# Nanobody designs against the UPF0102 protein BWY60_00855

The target was the UPF0102 protein BWY60_00855 from the Terrabacteria group.

Target sequence: MKTSAKLLGTIGEQKSCDYLTEDGYEILEKNYRCKFGEIDIIAKKGGLIIFIEVKTRSKNNFCEPEESVNDFKIRHIRNCANYYIQQKELGDYEFNFDVISIIVKDKTMSLKHFRNCNI

Starting nanobody, numbered sequentially along the chain: EVQLVESGGGLVEAGGSLRLSCVASGLVSSIDSMAWFRQVPGQEREFVSHIQISTGSTYYADSVKGRFTISRDNAKNAMYLQMNELKPDDTAVYYCAALIKLGATPTEWDFETFWGQGTQVTVSS

The two are predicted to dock like this:
């Protein structure tokens, strides 16, 4: 039986939050939306806040140049993150943009966390 | 290896309720999370609900939010789906799924998916 990437990917965001919580992150927002766009997950660990895009794929595709081809979306994520930082007065924190890739192959699902990606 | 057996499906009038059960057996200590999916003949399976075993965190598809409740009984290795205010659009075969953790590193978690055989839910208008 073949399990589609779309089918398992629908729970990938929740699994990403569970992974982050078990790794000591506090989840601040899920599916945060503002006038500039949306961010899938915003989490905090100590003095670091991360803005996370969750991607579901059938092949291993990390923070590669081809992934940045959508400059319009990247600009919206950055603007949305800056807006969040200002609204919550978080200027004293460090910030990273991370990617969590959900890779589905046959019966398996792999969740990979790529830290400090150039988004 | 995990075996999943669904039960509790049936015929119900619109506005009614049903409670689905999914009992897991085999290597149940490795179950990381469980979920319900459903399928109408000729369509792809769609997500219904998910529960993380370690935290009890739940998630629902928008189409069922507020009407369906997922829960579990760790002692019985069972997961439940309480379905209230049923609509004809909820008619489908409901499948239980379990995700088994294969391994974990600081940057990678791997899971294997197991499925039940399904239970029919039919909502008449």
């Amino acid at each position: 039986m073949k399990t589609s990437a779309k089918l398992l990917g629908t729970i990938g965001e929740q699994k990403s939050c569970d992974y982050l919580t078990e790794d000591g992150y506090e989840i601040l927002e899920k599916n945060y939306r503002c006038k500039f766009g949306e961010i899938d997950i915003i989490a905090k660990k100590g003095g670091l806040i991360i803005f996370i895009e969750v991607k579901t794929r059938s092949k291993n595709n990390f923070c590669e140049p081809e992934e940045s081809v959508n400059d319009f979306k990247i600009r919206h994520i950055r603007n949305c993150a800056n807006y969040y930082i200002q609204q919550k007065e978080l200027g004293d924190y460090e910030f990273n943009f991370d990617v969590i890739s959900i890779i589905v192959k046959d019966k398996t699902m792999s969740l990979k966390h790529f830290r400090n990606c150039n988004i | 290896e995990v075996q999943l057996v669904e039960s509790g499906g049936g015929l119900v009038e619109a506005g009614g309720s049903l409670r689905l059960s999914c009992v897991a057996s085999g290597l149940v200590s490795s179950i990381d999370s469980m979920a319900w999916f459903r399928q109408v003949p000729g369509q792809e399976r769609e997500f219904v609900s998910h529960i993380q075993i370690s935290t009890g965190s739940t998630y629902y598809a928008d189409s069922v939010k507020g009407r369906f409740t997922i829960s579990r009984d760790n002692a019985k290795n069972a997961m439940y789906l309480q379905m209230n205010e049923l609509k004809p659009d909820d008619t489908a075969v409901y499948y239980c799924a379990a995700l088994i953790k294969l391994g974990a590193t600081p940057t990678e978690w791997d899971f294997e998916t197991f499925w039940g055989q399904g239970t029919q839910v039919t909502v008449s208008s």

All structures, and all gains, losses and ties, were computed rather than measured.

## CDR3 at target Tyr19 and Glu22

The first design made the edit Trp109→Arg in the binder's CDR3 loop, where tryptophan had rested against Asp18, Tyr19 and Glu22 on a target helix. The edit merited attention because it improved predicted binding, and this design became the current lead. Arginine kept the Tyr19 contact and a backbone hydrogen bond to target Leu111, and formed a salt bridge with Glu22. A positive charge probably suited this acidic patch.

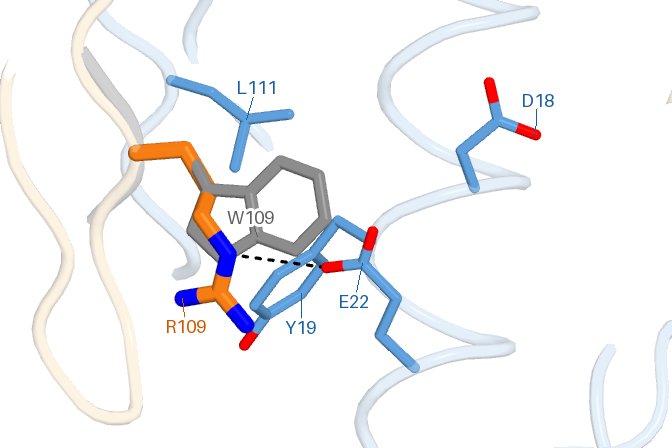
Trp109→Arg beside target Asp18, Tyr19, Glu22 and Leu111, with the old side chain gray, the new one orange and target residues blue. Each close-up shows one of several predicted models, with close polar atoms joined by dashes; some don't hold up in repeat predictions, and the text doesn't count them.

Arg109→Lys offered target Glu22 a different positive partner. In a word, the prediction was worse, and arginine stayed. Lysine made the same kinds of contact, although binder Tyr59 lost its hold on target Asp18. Charge alone seemed insufficient, and arginine's longer reach and flat guanidinium group may have mattered.

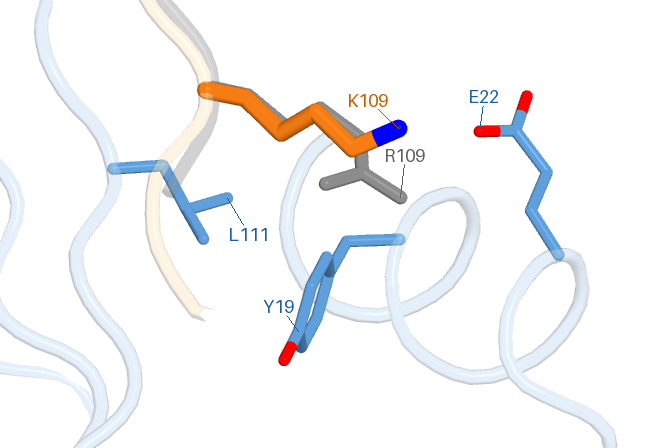
Arg109→Lys beside target Tyr19, Glu22 and Leu111.

## The CDR loops around the target helix

The next design combined Ser54→Thr, Tyr59→Phe, Pro106→Val and Glu112→Ile. Tyr59 had touched target Gln14 and hydrogen-bonded to Asp18, and the Pro106 backbone had bonded to target Tyr19. The other two had only grazed the target. The variant was predicted to perform on par with the current lead and was not kept. Phe59 retained only Gln14, Val106 preserved the backbone bond, Thr54 made no steady contact and Ile112 met target Lys107. Losses and gains may have cancelled.

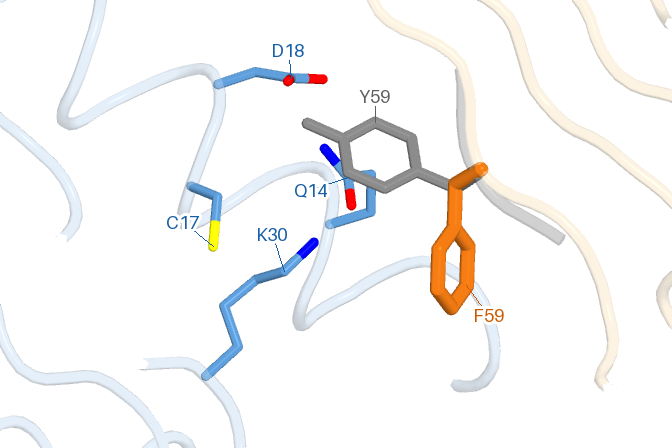
Tyr59→Phe beside target Gln14, Cys17, Asp18 and Lys30.

Asp32→Trp, Ser57→Tyr, Leu99→Arg and Thr107→Gln came together. On the target, Asp32 had formed a salt bridge with Lys15, Ser57 had brushed Asp18, Leu99 had lain against Ile11 and Lys15, and Thr107 had paired backbones with His113. For predicted binding, the set was highly detrimental and was dropped. No reliable pose emerged. Removing an acid and adding a positive charge near Lys15 was a plausible cause, though no edit was isolated.

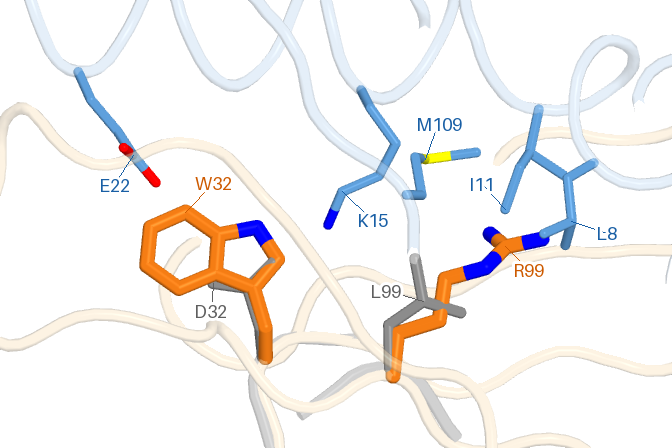
Leu99→Arg and Asp32→Trp laid onto the earlier pose, with target Leu8, Ile11, Lys15, Glu22 and Met109.

Ser57→Thr altered only the CDR2 residue that had brushed target Asp18. Computed affinity turned out higher, making this the current lead. Thr57 had no stable target contact, but binder His50 and Tyr59 gained hydrogen bonds to target Gln14. The branched side chain may have acted indirectly by steadying CDR2.

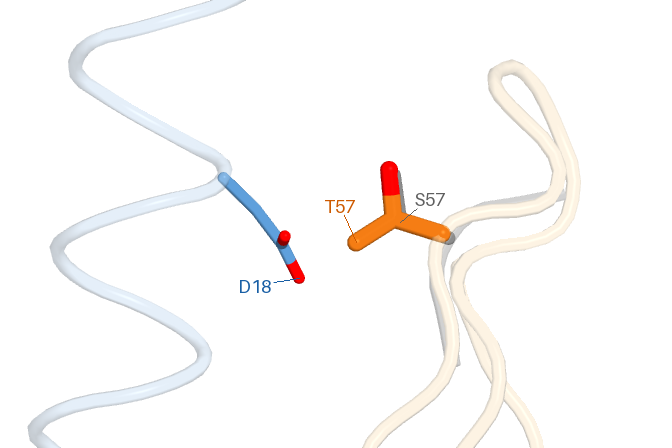
Ser57→Thr beside target Asp18.

Arg109→Ser shortened the side chain that had reached target Tyr19 and Glu22. The edit was instructive because it severely impaired predicted binding, and it was discarded. Only the backbone bond to target Leu111 survived at this position, suggesting that the side-chain contacts contributed substantially.

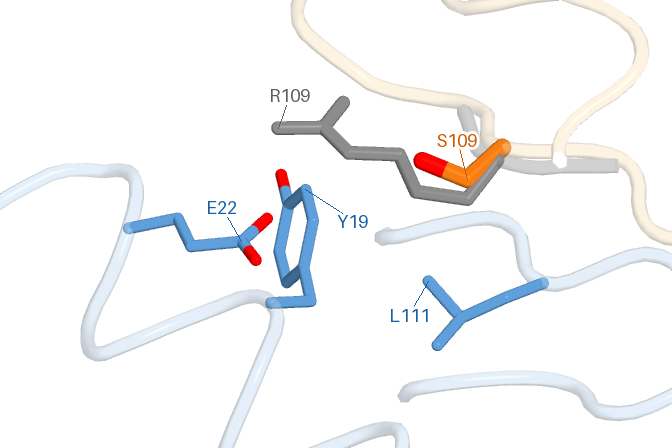
Arg109→Ser beside target Tyr19, Glu22 and Leu111.

Another design joined Asp32→Asn, Gln52→Tyr, Arg109→Pro and Thr113→Asp. Asp32 and Gln52 had engaged target Lys15, while Arg109 and Thr113 had paired backbones with target Leu111 and Lys107. In brief, the prediction was far worse, and the current lead stood. The binder could not be placed with confidence. Proline lacks an amide hydrogen and might have disrupted backbone pairing, but the other edits could also have contributed.

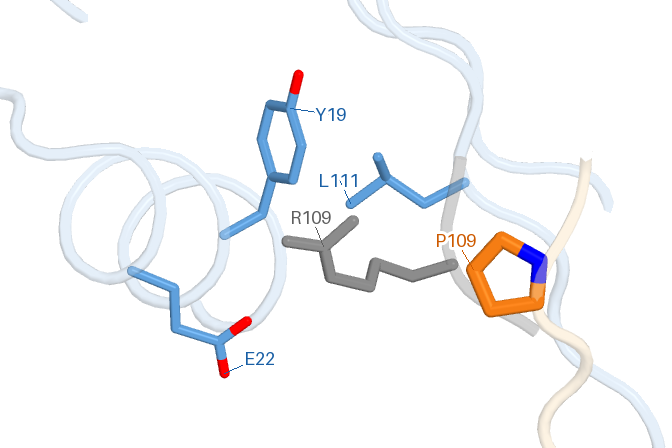
Arg109→Pro laid onto the earlier pose, with target Tyr19, Glu22 and Leu111.

## The target strand and neighbouring helix

Asp32→Glu and Ser33→Thr, both at partners of target Lys15, accompanied His50→Phe and Thr107→Asn, at partners of target Gln14 and His113 respectively. The variant performed worse than the current lead in the prediction and was set aside. Glu32 and Thr33 still held Lys15, Phe50 touched the helix without the Gln14 hydrogen bond, and Asn107 added bonds to target Tyr19 and Arg115. Binder Phe47 and Gln52 lost helix contacts, which perhaps outweighed those additions.

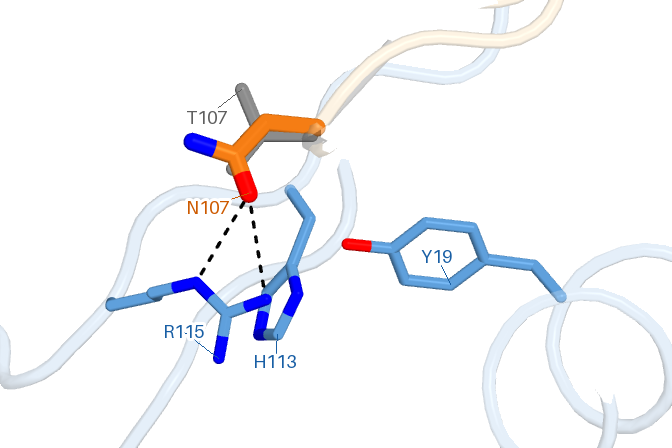
Thr107→Asn beside target Tyr19, His113 and Arg115.

Phe111→Leu removed a CDR3 ring that had contacted both Lys15 on the target helix and Met109 on the target strand. As far as modelled binding went, the edit was detrimental, so phenylalanine remained. Leucine held Met109 but lost Lys15. An aromatic ring apparently spanned the two better, and new hydrogen bonds from CDR2 did not compensate.

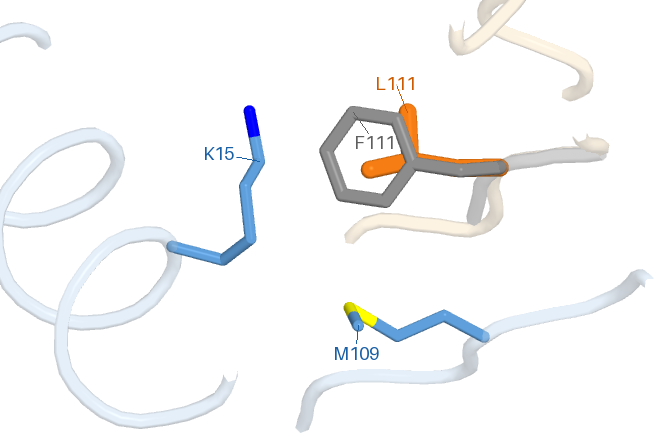
Phe111→Leu beside target Lys15 and Met109.

His50→Tyr, Pro106→Ala, Glu108→Leu and Thr113→Gln followed. The first three positions had contacted target Gln14, Tyr19 and Lys112 respectively, and Thr113 had touched target Leu8 and Lys107. Predicted affinity came out much lower, and none was retained. Tyr50 bonded to target Asp18, Ala106 kept its backbone bond, Leu108 reached target Phe62, and Gln113 left Leu8 for target Ser4 and Asp106. The loss of Leu8 packing and of hydrogen bonds to target Gln14 and Lys15 may have cost more than these contacts returned.

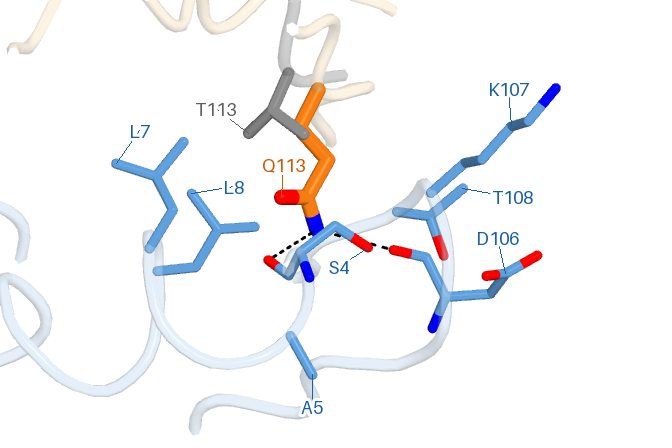
Thr113→Gln beside target Ser4, Leu8, Asp106 and Lys107.

Thr107→Tyr enlarged a residue that had bonded through its backbone to target His113. The edit was of interest because it did not shift predicted binding, and it was not adopted. Tyrosine preserved that bond and engaged target Arg115, while binder Glu112 lost a salt bridge to target Lys107. The added contact seemed to bring no net benefit.

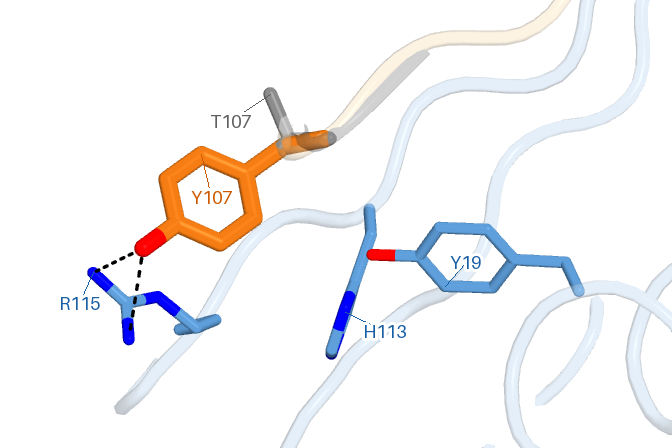
Thr107→Tyr beside target Tyr19, His113 and Arg115.

Phe111→Tyr added a hydroxyl to the ring lying against target Lys15 and Met109. The computed effect was, in a word, neutral, leaving the current lead unchanged. Tyrosine retained both contacts, supporting the inference that the ring was what leucine had lacked.

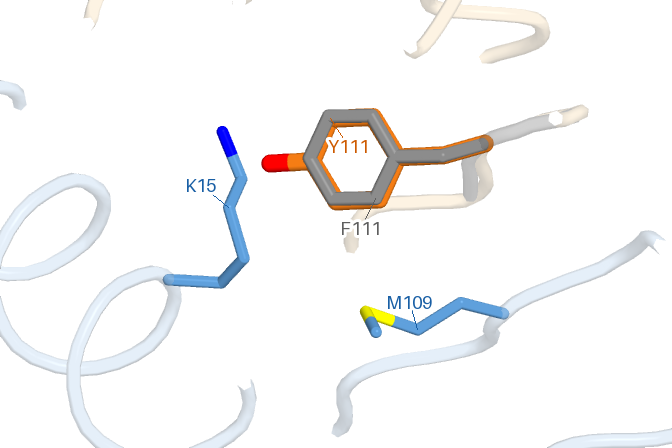
Phe111→Tyr beside target Lys15 and Met109.

## CDR3 and its supporting loops

Ser33→Tyr, Tyr59→Thr, Pro106→Met and Arg109→Trp changed residues that between them had contacted target Gln14, Lys15, Asp18, Tyr19 and Glu22. The variant was predicted to perform far below the current lead and was rejected. The pose shifted, with Trp109 pairing with target Met109 instead of Leu111. Tyr33 met target Ile11, Thr59 disengaged, and Met106 lay against target Tyr19, Glu22 and Asp23. Added bulk and lost polar anchors probably displaced the binder together.

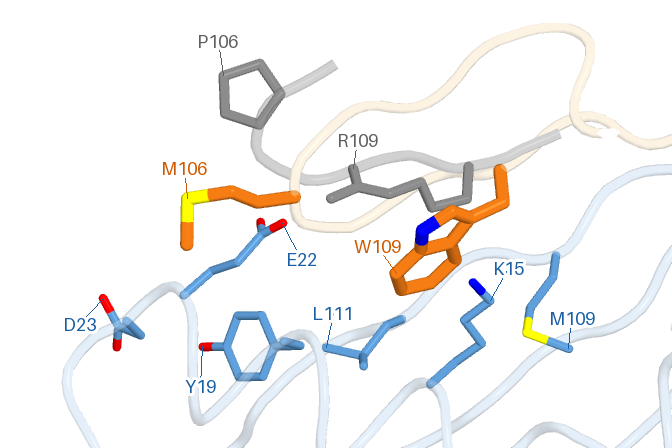
Arg109→Trp and Pro106→Met, with the old binder laid onto the new pose, beside target Lys15, Tyr19, Glu22, Asp23, Met109 and Leu111.

Leu99→Ile, Glu108→Val, Arg109→Ala and Asp110→Glu all fell in CDR3. On the target, Leu99 had touched Ile11 and Lys15, Glu108 had touched Lys112, Arg109 had paired with Glu22, and Asp110 had bonded to Ser110. For expected binding, the combination was detrimental and went no further. Ile99 scarcely reached the helix, Ala109 lacked the salt bridge, and Glu110 touched Ser110 without bonding. New backbone bonds to target Tyr19, including one from Val108, apparently fell short of offsetting this.

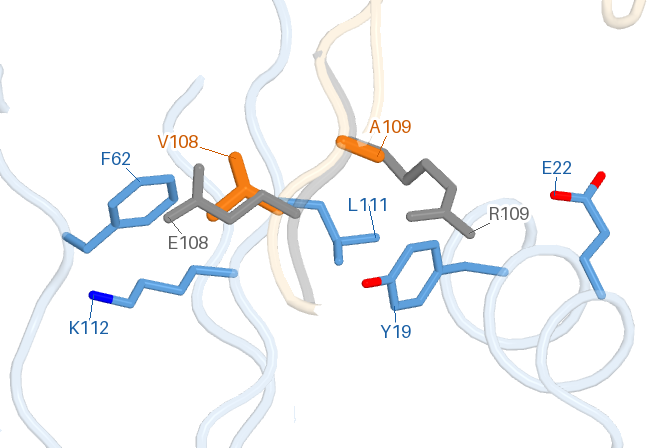
Arg109→Ala and Glu108→Val beside target Tyr19, Glu22, Phe62, Leu111 and Lys112.

Val28→Thr, Gln52→Asn, Asp110→Lys and Thr113→Ile were then combined. Val28 had no steady partner, Gln52 had contacted target Lys15 and Asp18, Asp110 had bonded to target Ser110, and Thr113 had engaged target Leu8 and Lys107. Predicted affinity proved higher, and all four entered the current lead. Asn52 hydrogen-bonded to Asp18, and Ile113 kept the Leu8 contact and backbone pairing with Lys107. Thr28 still had no partner, and Lys110 only skimmed the strand. A more hydrophobic neighbour for Leu8 or the new Asp18 bond may have helped, but no single edit could be credited.

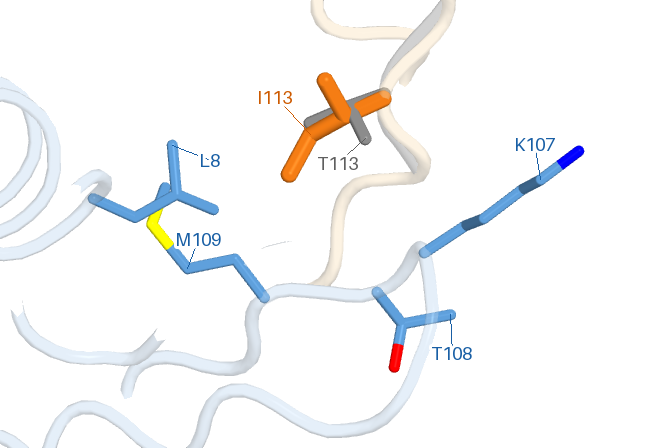
Thr113→Ile beside target Leu8, Lys107, Thr108 and Met109.

Glu108→Ser replaced an acid that now formed a salt bridge with target Lys112. The edit was notable for leaving predicted binding about the same, and glutamate was kept. Serine still touched Lys112, and binder Thr107 gained a hydrogen bond to it, possibly making up for the lost bridge.

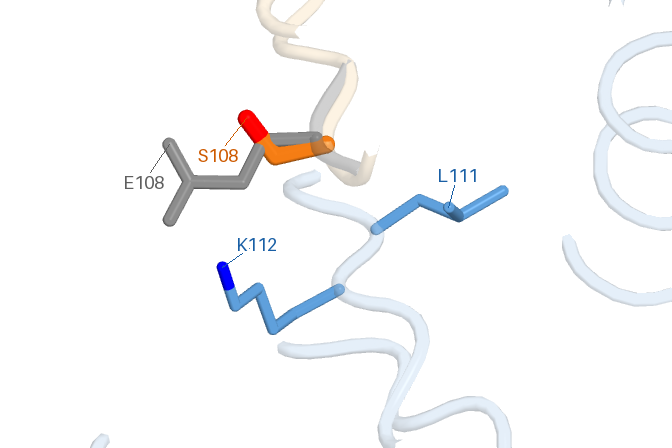
Glu108→Ser beside target Leu111 and Lys112.

## The whole interface

The best design overall carried Val28→Thr, Gln52→Asn, Ser57→Thr, Trp109→Arg, Asp110→Lys and Thr113→Ile. It was predicted to bind far better than the start, with a confidently modelled interface.

Final sequence: EVQLVESGGGLVEAGGSLRLSCVASGLTSSIDSMAWFRQVPGQEREFVSHINISTGTTYYADSVKGRFTISRDNAKNAMYLQMNELKPDDTAVYYCAALIKLGATPTERKFEIFWGQGTQVTVSS

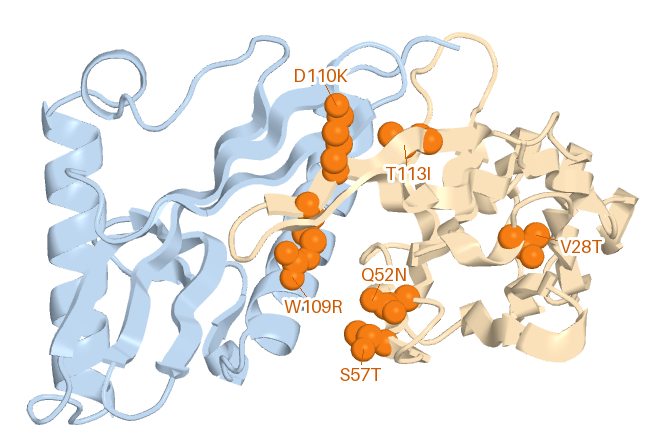
The final complex, with the target pale blue, the binder pale orange and side chains differing from the start as orange spheres.

The predictions favored a binder that gripped the target helix with side chains while pairing its CDR3 backbone with target Lys107, Met109, Leu111 and His113. The clearest binder preferences were arginine at 109 facing target Tyr19 and Glu22, an aromatic ring at 111 against target Lys15 and Met109, and threonine over serine at 57.

With less direct evidence, they favored acidic or polar binder residues at 32 and 33 for target Lys15, and hydrogen-bonding residues at 50, 52 and 59 for target Gln14 and Asp18. Hydrophobic binder residues at 37, 47, 99 and 113 covered the helix, while 107 and 108 each tolerated a substitution. The predictions argued against lysine or small residues at 109, leucine at 111, and combinations that gained peripheral contacts while giving up those around target Gln14 and Lys15.